Researcher: A phenylalanine is the lone aromatic residue in this mostly helical site on a histidine kinase from Catenovulum.

The target sequence is: MVIDKADALERLAGNEQLFVMLVNKFTDQYKNSTQEVANLVSSGQLKDAAVLVHSIKGAAGNLSMIELYNHAKALEAELRAENTAVDSMLTDFSQALQAVIDETSSW

The starting nanobody is: QVQLVESGGGLVQAGGSLRLSCAASGFNVGDYDMYWYRQAPGKEREWVAAIIIFFGSIEYADSVKGRFTISRDNAKNTVYLQMNSLKPEDTAVYYCYVSRGDKYWGQGTQVTVSA

Modelled complex:
């Protein structure tokens, strides 16, 4: 599930206008984050990569972006363990983030 | 026990100002998203303003943007709504709201704006 809109709206007392505004802020802020994470990993900056992925995980969880949350959680765990062999997890994370952007592009 | 208590409502002429307070207990206002909603007679409750912690942002409904300001004082555990340039259509009961797994509403404070 890309976004569990019903779950998010329950926390917002049915406020769809605010939900859409927050999703748009999310996509504006993180649309280039796959490339940024990949760059940080390739330069050995694993702590900075983990901080960025952690921020995305937190926002995805609050906006009920289920698949993105799960992939961000897995990727963050590997980066905090200082594992650089994360290419498949980066791909999964990238696809999940793009799925959010694609689903919300007409919002 | 989580409790939200609104105050500061009253009768004011159009163009006037009021400052609402939401005193919270049972949690720290700095740790959760905090919201103001309002409900006019015969209408659905509508969102007014929010402090969103995970983005560090403040958001307003279009109808109040530029006239209302939400803020908080963590030391007093209180959220405020400064309402300027009030219009008769701002007449409503104003509610403070937080979701902490369960949803918590204050009892509301009446704001009446006369022409």
């Amino acid at each position: 599930m890309v976004i569990d809109k019903a779950d998010a709206l329950e926390r917002l007392a049915g406020n769809e206008q605010l939900f859409v505004m927050l999703v748009n802020k999310f996509t504006d802020q993180y649309k280039n984050s796959t490339q940024e994470v990949a760059n940080l990993v390739s330069s050995g900056q694993l702590k900075d990569a983990a901080v960025l992925v952690h921020s995305i995980k937190g926002a995805a969880g609050n906006l009920s972006m289920i698949e993105l949350y799960n992939h961000a959680k897995a990727l963050e765990a590997e980066l905090r363990a200082e594992n650089t062999a994360v290419d498949s997890m980066l791909t999964d994370f990238s696809q999940a983030l793009q799925a959010v952007i694609d689903e919300t592009s007409s919002w | 026990q989580v409790q939200l208590v609104e105050s500061g409502g009253g009768l004011v002429q159009a163009g006037g100002s009021l400052r609402l307070s939401c005193a919270a207990s049972g949690f720290n206002v700095g740790d959760y998203d905090m919201y103001w909603y309002r409900q006019a007679p015969g209408k659905e409750r509508e969102w007014v303003a929010a402090i969103i912690i995970f983005f560090g942002s403040i958001e307003y409904a279009d109808s109040v943007k530029g006239r209302f300001t939400i803020s908080r004082d963590n030391a007093k555990n209180t959220v405020y709504l400064q309402m300027n340039s009030l219009k008769p259509e701002d007449t409503a009961v104003y509610y403070c709201y937080v979701s902490r797994g369960d949803k918590y509403w204050g009892q509301g404070t009446q704001v009446t704006v006369s022409a």

Numbering runs sequentially along each chain, without an antibody scheme. How are mutations judged?

Modeller: Each is compared with the running best. Structures and binding changes alike are computational predictions, not measurements.

Researcher: The first trial is F55L in the binder's CDR2, where F55 rests against target L22, K25, F26 and L63. What happens?

Modeller: Predicted binding is stronger, and F55L is kept. Leucine retains all those contacts except L63, so a smaller hydrophobic side chain may fit more comfortably.

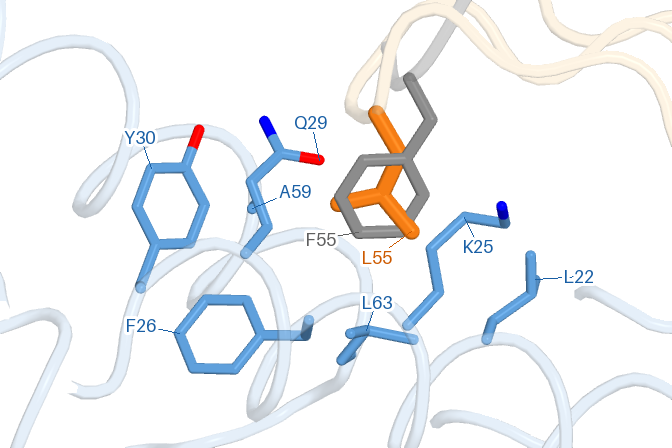
F55L near target L22, K25, F26 and L63, with the old side chain gray, the new one orange and target residues blue. Dashes in these pictures mark polar contacts in a single prediction; some don't hold up in repeat predictions, and the text doesn't count them.

Researcher: What about D33S in CDR1 with K103Q in CDR3? In the running best, D33 only grazes target N62, and K103 target E10.

Modeller: The pair is expected to help and carries forward. S33 has no lasting contact, Q103 hydrogen-bonds to the backbone of target E10, and binder W47 loses target N15. The new bond may contribute, but neither mutation can be credited alone.

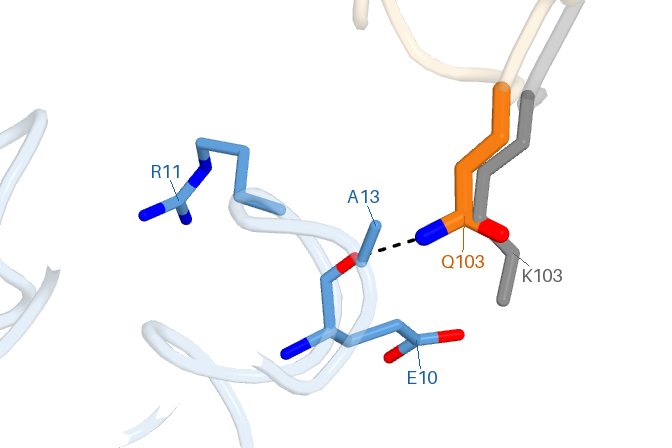
K103Q near target E10, R11 and A13.

Researcher: Binder L55 now touches target L22 and F26. How does the reversal, L55F, fare?

Modeller: Predicted binding is weaker, so leucine stays. Phenylalanine adds target K25 to those contacts, suggesting that fit matters more here than reach.

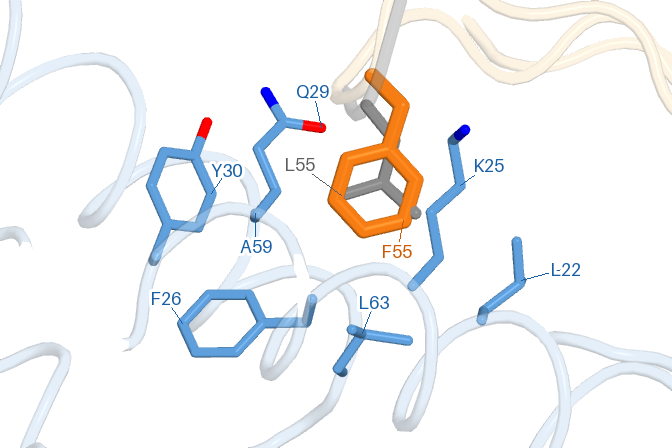
L55F near target L22, K25 and F26.

Researcher: And E59D in CDR2? E59 lies against target M21 and K25, forming a salt bridge with the lysine.

Modeller: Predicted binding is about the same, and E59 remains. Aspartate preserves both contacts and the bridge, so either acid seems long enough.

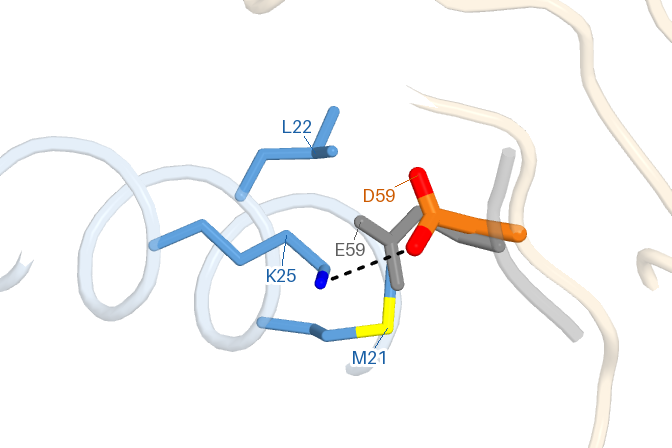
E59D near target M21, L22 and K25.

Researcher: In CDR1, Y35 leans on target L12 and L18. What does Y35L do?

Modeller: It is expected to make little difference and is not adopted. Leucine only brushes L18, while binder W47 regains target N15, which might offset the lost packing.

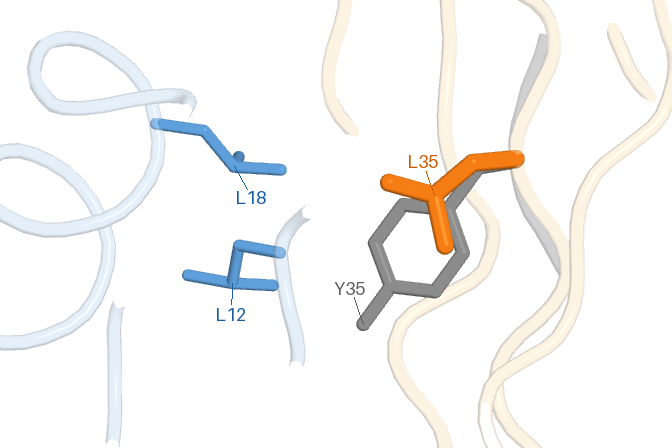
Y35L beside target L12 and L18.

Researcher: Take F54E in CDR2 with S99D in CDR3. F54 contacts target A59, N62 and L63, and S99 meets target R11.

Modeller: Predicted binding is much weaker, and both are dropped. E54 keeps A59 and N62, hydrogen-bonding to the latter, but loses L63. D99 still meets R11, while binder Y97 loses target A13. Placing a charge on a largely nonpolar patch may be costly, though this trial cannot divide the blame.

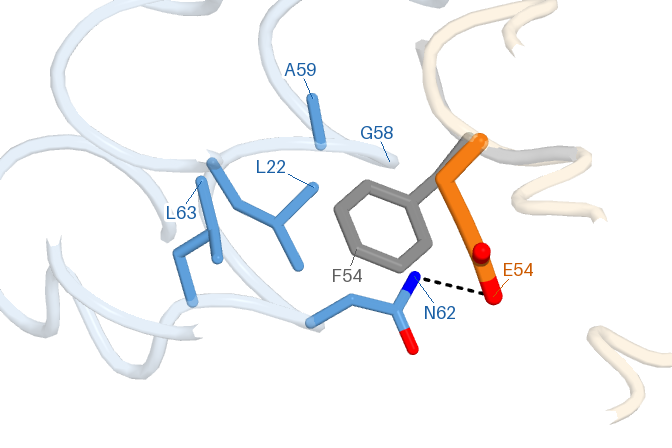
F54E near target A59, N62 and L63.

Researcher: What about F54M alone, replacing the ring that sits on target A59, N62 and L63?

Modeller: It is expected to hurt badly, so F54 stays. Methionine touches the same residues, so the contacts don't explain the loss. Perhaps a flexible chain cannot match a rigid, flat ring.

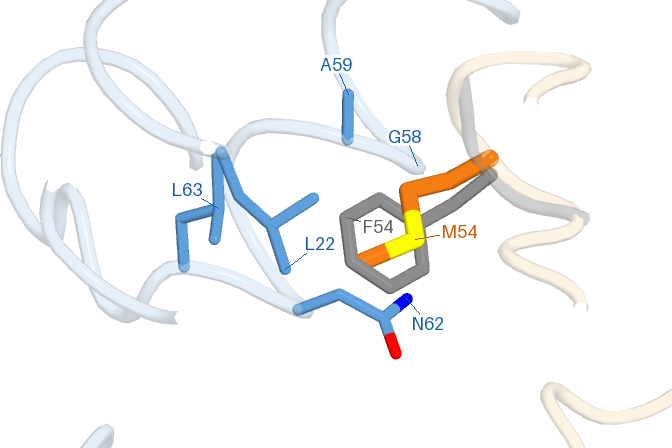
F54M beside target A59, N62 and L63.

Researcher: Back at binder L55, against target L22 and F26, how does L55Y do?

Modeller: Predicted binding weakens, and the running best stands. Tyrosine touches target L22, K25 and F26 and hydrogen-bonds to the backbones of L22 and F26. Binder Y97 also gains a bond to the backbone of target E10. Those bonds apparently cannot make up for a bulky ring at 55.

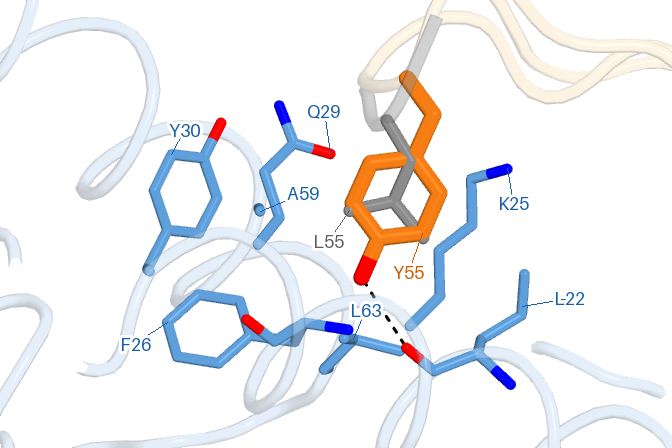
L55Y near target L22, K25 and F26.

Researcher: And F54H, where the binder's phenylalanine meets target A59, N62 and L63?

Modeller: Predicted binding is far weaker, so it is discarded. Histidine contacts target G58, A59 and N62 and hydrogen-bonds to N62, but loses L63. A smaller, polar ring probably covers this patch poorly.

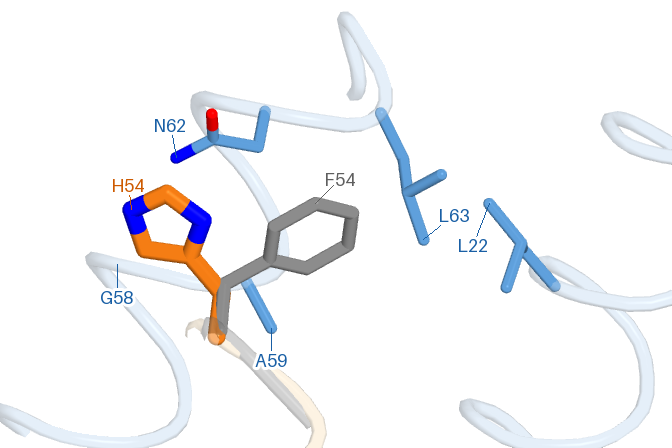
F54H near target G58, A59, N62 and L63.

Researcher: In CDR3, Y97 lies against target R11 and A13 and hydrogen-bonds to the R11 backbone. What follows from Y97F?

Modeller: Predicted binding hardly changes, and Y97 is retained. Phenylalanine keeps the packing without the bond, suggesting that the ring matters more than its hydroxyl.

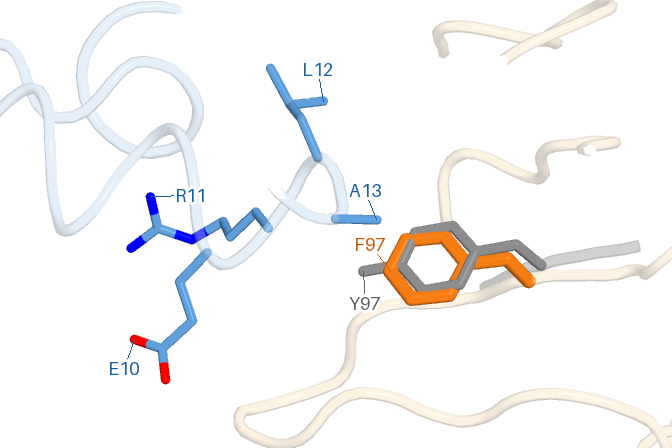
Y97F near target R11 and A13.

Researcher: How about Y97Q, replacing that same tyrosine on target R11 and A13?

Modeller: That is expected to hurt greatly and is not kept. Glutamine only skims R11, and although binder Q103 now reaches A13, it seems a poor substitute for the ring's packing.

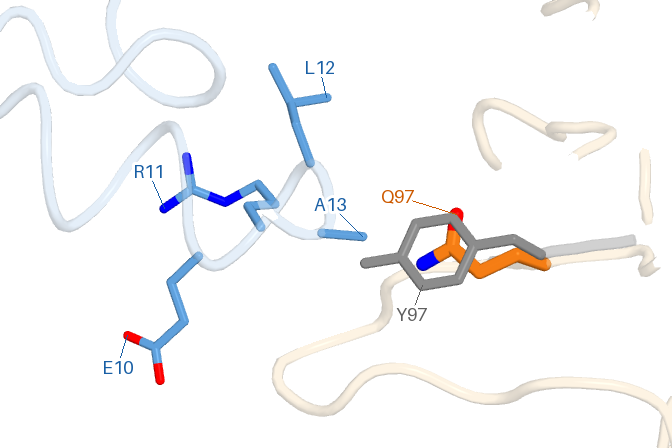
Y97Q beside target R11 and A13.

Researcher: And Y97M, again where tyrosine meets target R11 and A13?

Modeller: Predicted binding is weaker, so tyrosine stays. Methionine scarcely reaches R11; binder Q103 picks up A13, while binder S99 loses R11. Hydrophobic character alone appears insufficient here.

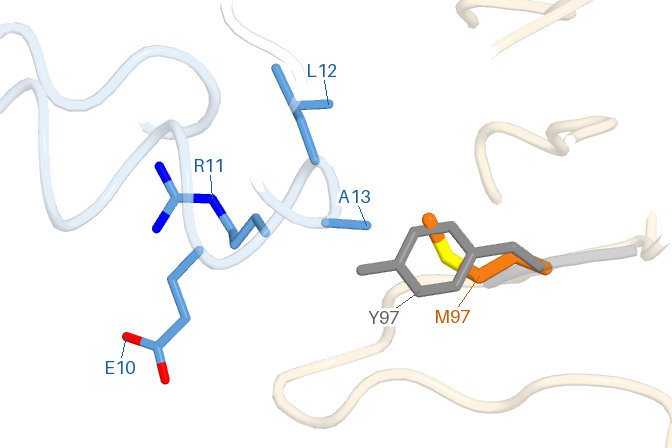
Y97M near target R11, L12 and A13.

Researcher: What does Y97W do in place of the tyrosine's packing and backbone bond at target R11?

Modeller: Predicted binding is much weaker, and the running best is unchanged. Tryptophan touches target R11, L12 and A13 without the bond. Since phenylalanine tolerates losing that bond, the larger ring's size or shape is the likelier problem.

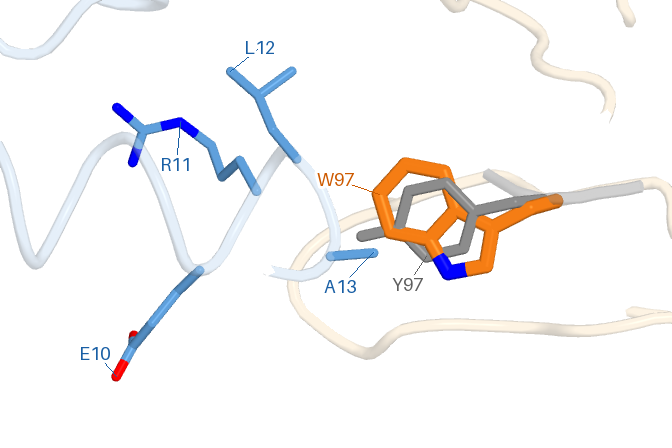
Y97W beside target R11, L12 and A13.

Researcher: Consider L55N, at the binder leucine resting on target L22 and F26.

Modeller: It is expected to hurt severely and is set aside. Asparagine loses both contacts and merely grazes target Q29, though binder W47 regains target N15. It resembles leucine in size, so its polarity probably clashes with this hydrophobic surface.

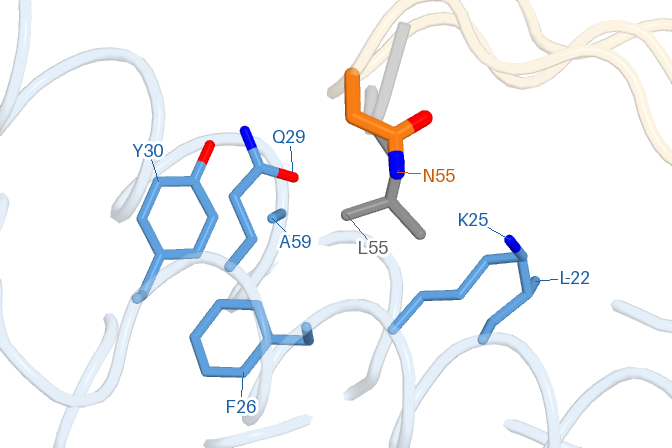
L55N near target L22, F26 and Q29.

Researcher: What about S99Y, where the binder's serine touches target R11?

Modeller: Predicted binding is stronger, and S99Y joins the running best. Tyrosine lies against target E10 as well as R11, and binder Y97 gains a hydrogen bond to the E10 backbone. The ring may cover the carbon stems of these charged residues, apparently outweighing a new close approach between binder D102 and the similarly negative E10.

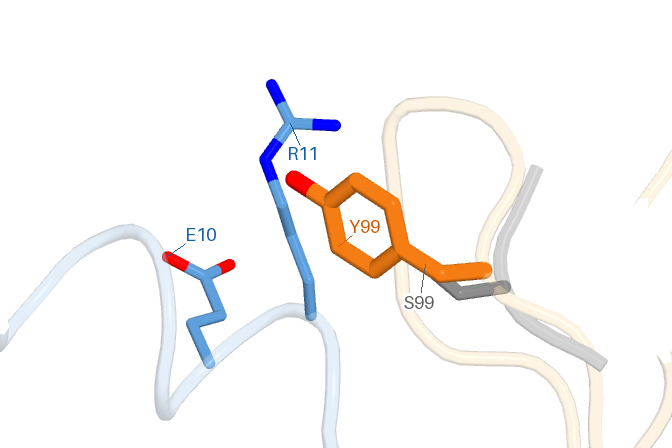
S99Y beside target E10 and R11.

Researcher: And F54L, changing the binder ring on target A59, N62 and L63?

Modeller: Predicted binding is far weaker, so F54 remains. Leucine touches target G58 and N62 but loses A59 and L63. It likely lacks the reach and flat face this patch needs.

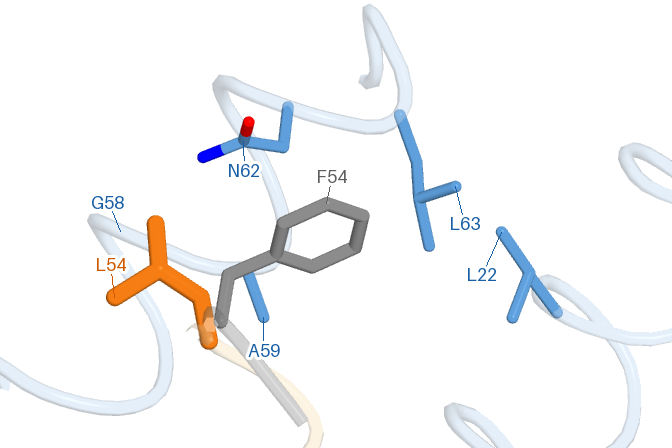
F54L near target G58, A59, N62 and L63.

Researcher: Which design comes out best overall?

Modeller: The one carrying D33S, F55L, S99Y and K103Q. Its predicted binding is much stronger than the starting nanobody's, and its interface is modelled with confidence.

Its sequence is: QVQLVESGGGLVQAGGSLRLSCAASGFNVGDYSMYWYRQAPGKEREWVAAIIIFLGSIEYADSVKGRFTISRDNAKNTVYLQMNSLKPEDTAVYYCYVYRGDQYWGQGTQVTVSA

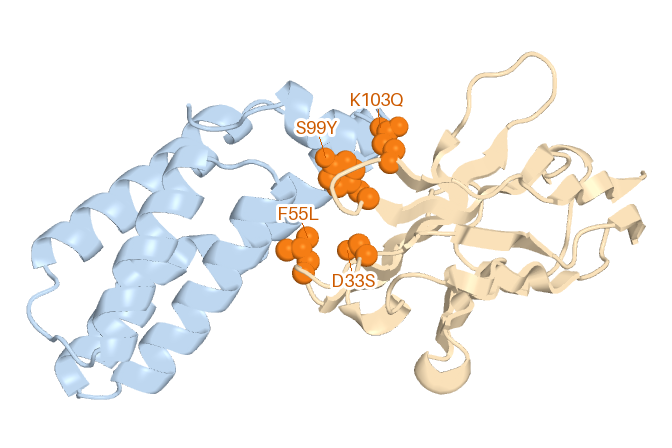
The whole final complex, with the target pale blue, the binder pale orange and side chains that differ from the start as orange spheres.

Researcher: What does this target want from a binder?

Modeller: In CDR2, the predictions favor phenylalanine at 54, against target A59, N62 and L63, and leucine at 55, against target L22 and F26. In CDR3, they favor tyrosine or phenylalanine at 97, over target R11 and A13, and tyrosine at 99, along target E10 and R11. Binder S33 and Q103 are supported only as a pair. Either acid at 59 can pair with target K25, and position 35 tolerates leucine. Binder Y37, W47, I52 and W105 also line the interface, but their preferences are untested.

The predictions argue against replacing F54, even with methionine or leucine; against aromatic or polar residues at 55; and against flexible or oversized side chains at 97. At these positions, a well-fitting nonpolar shape seems to count for more than an extra hydrogen bond.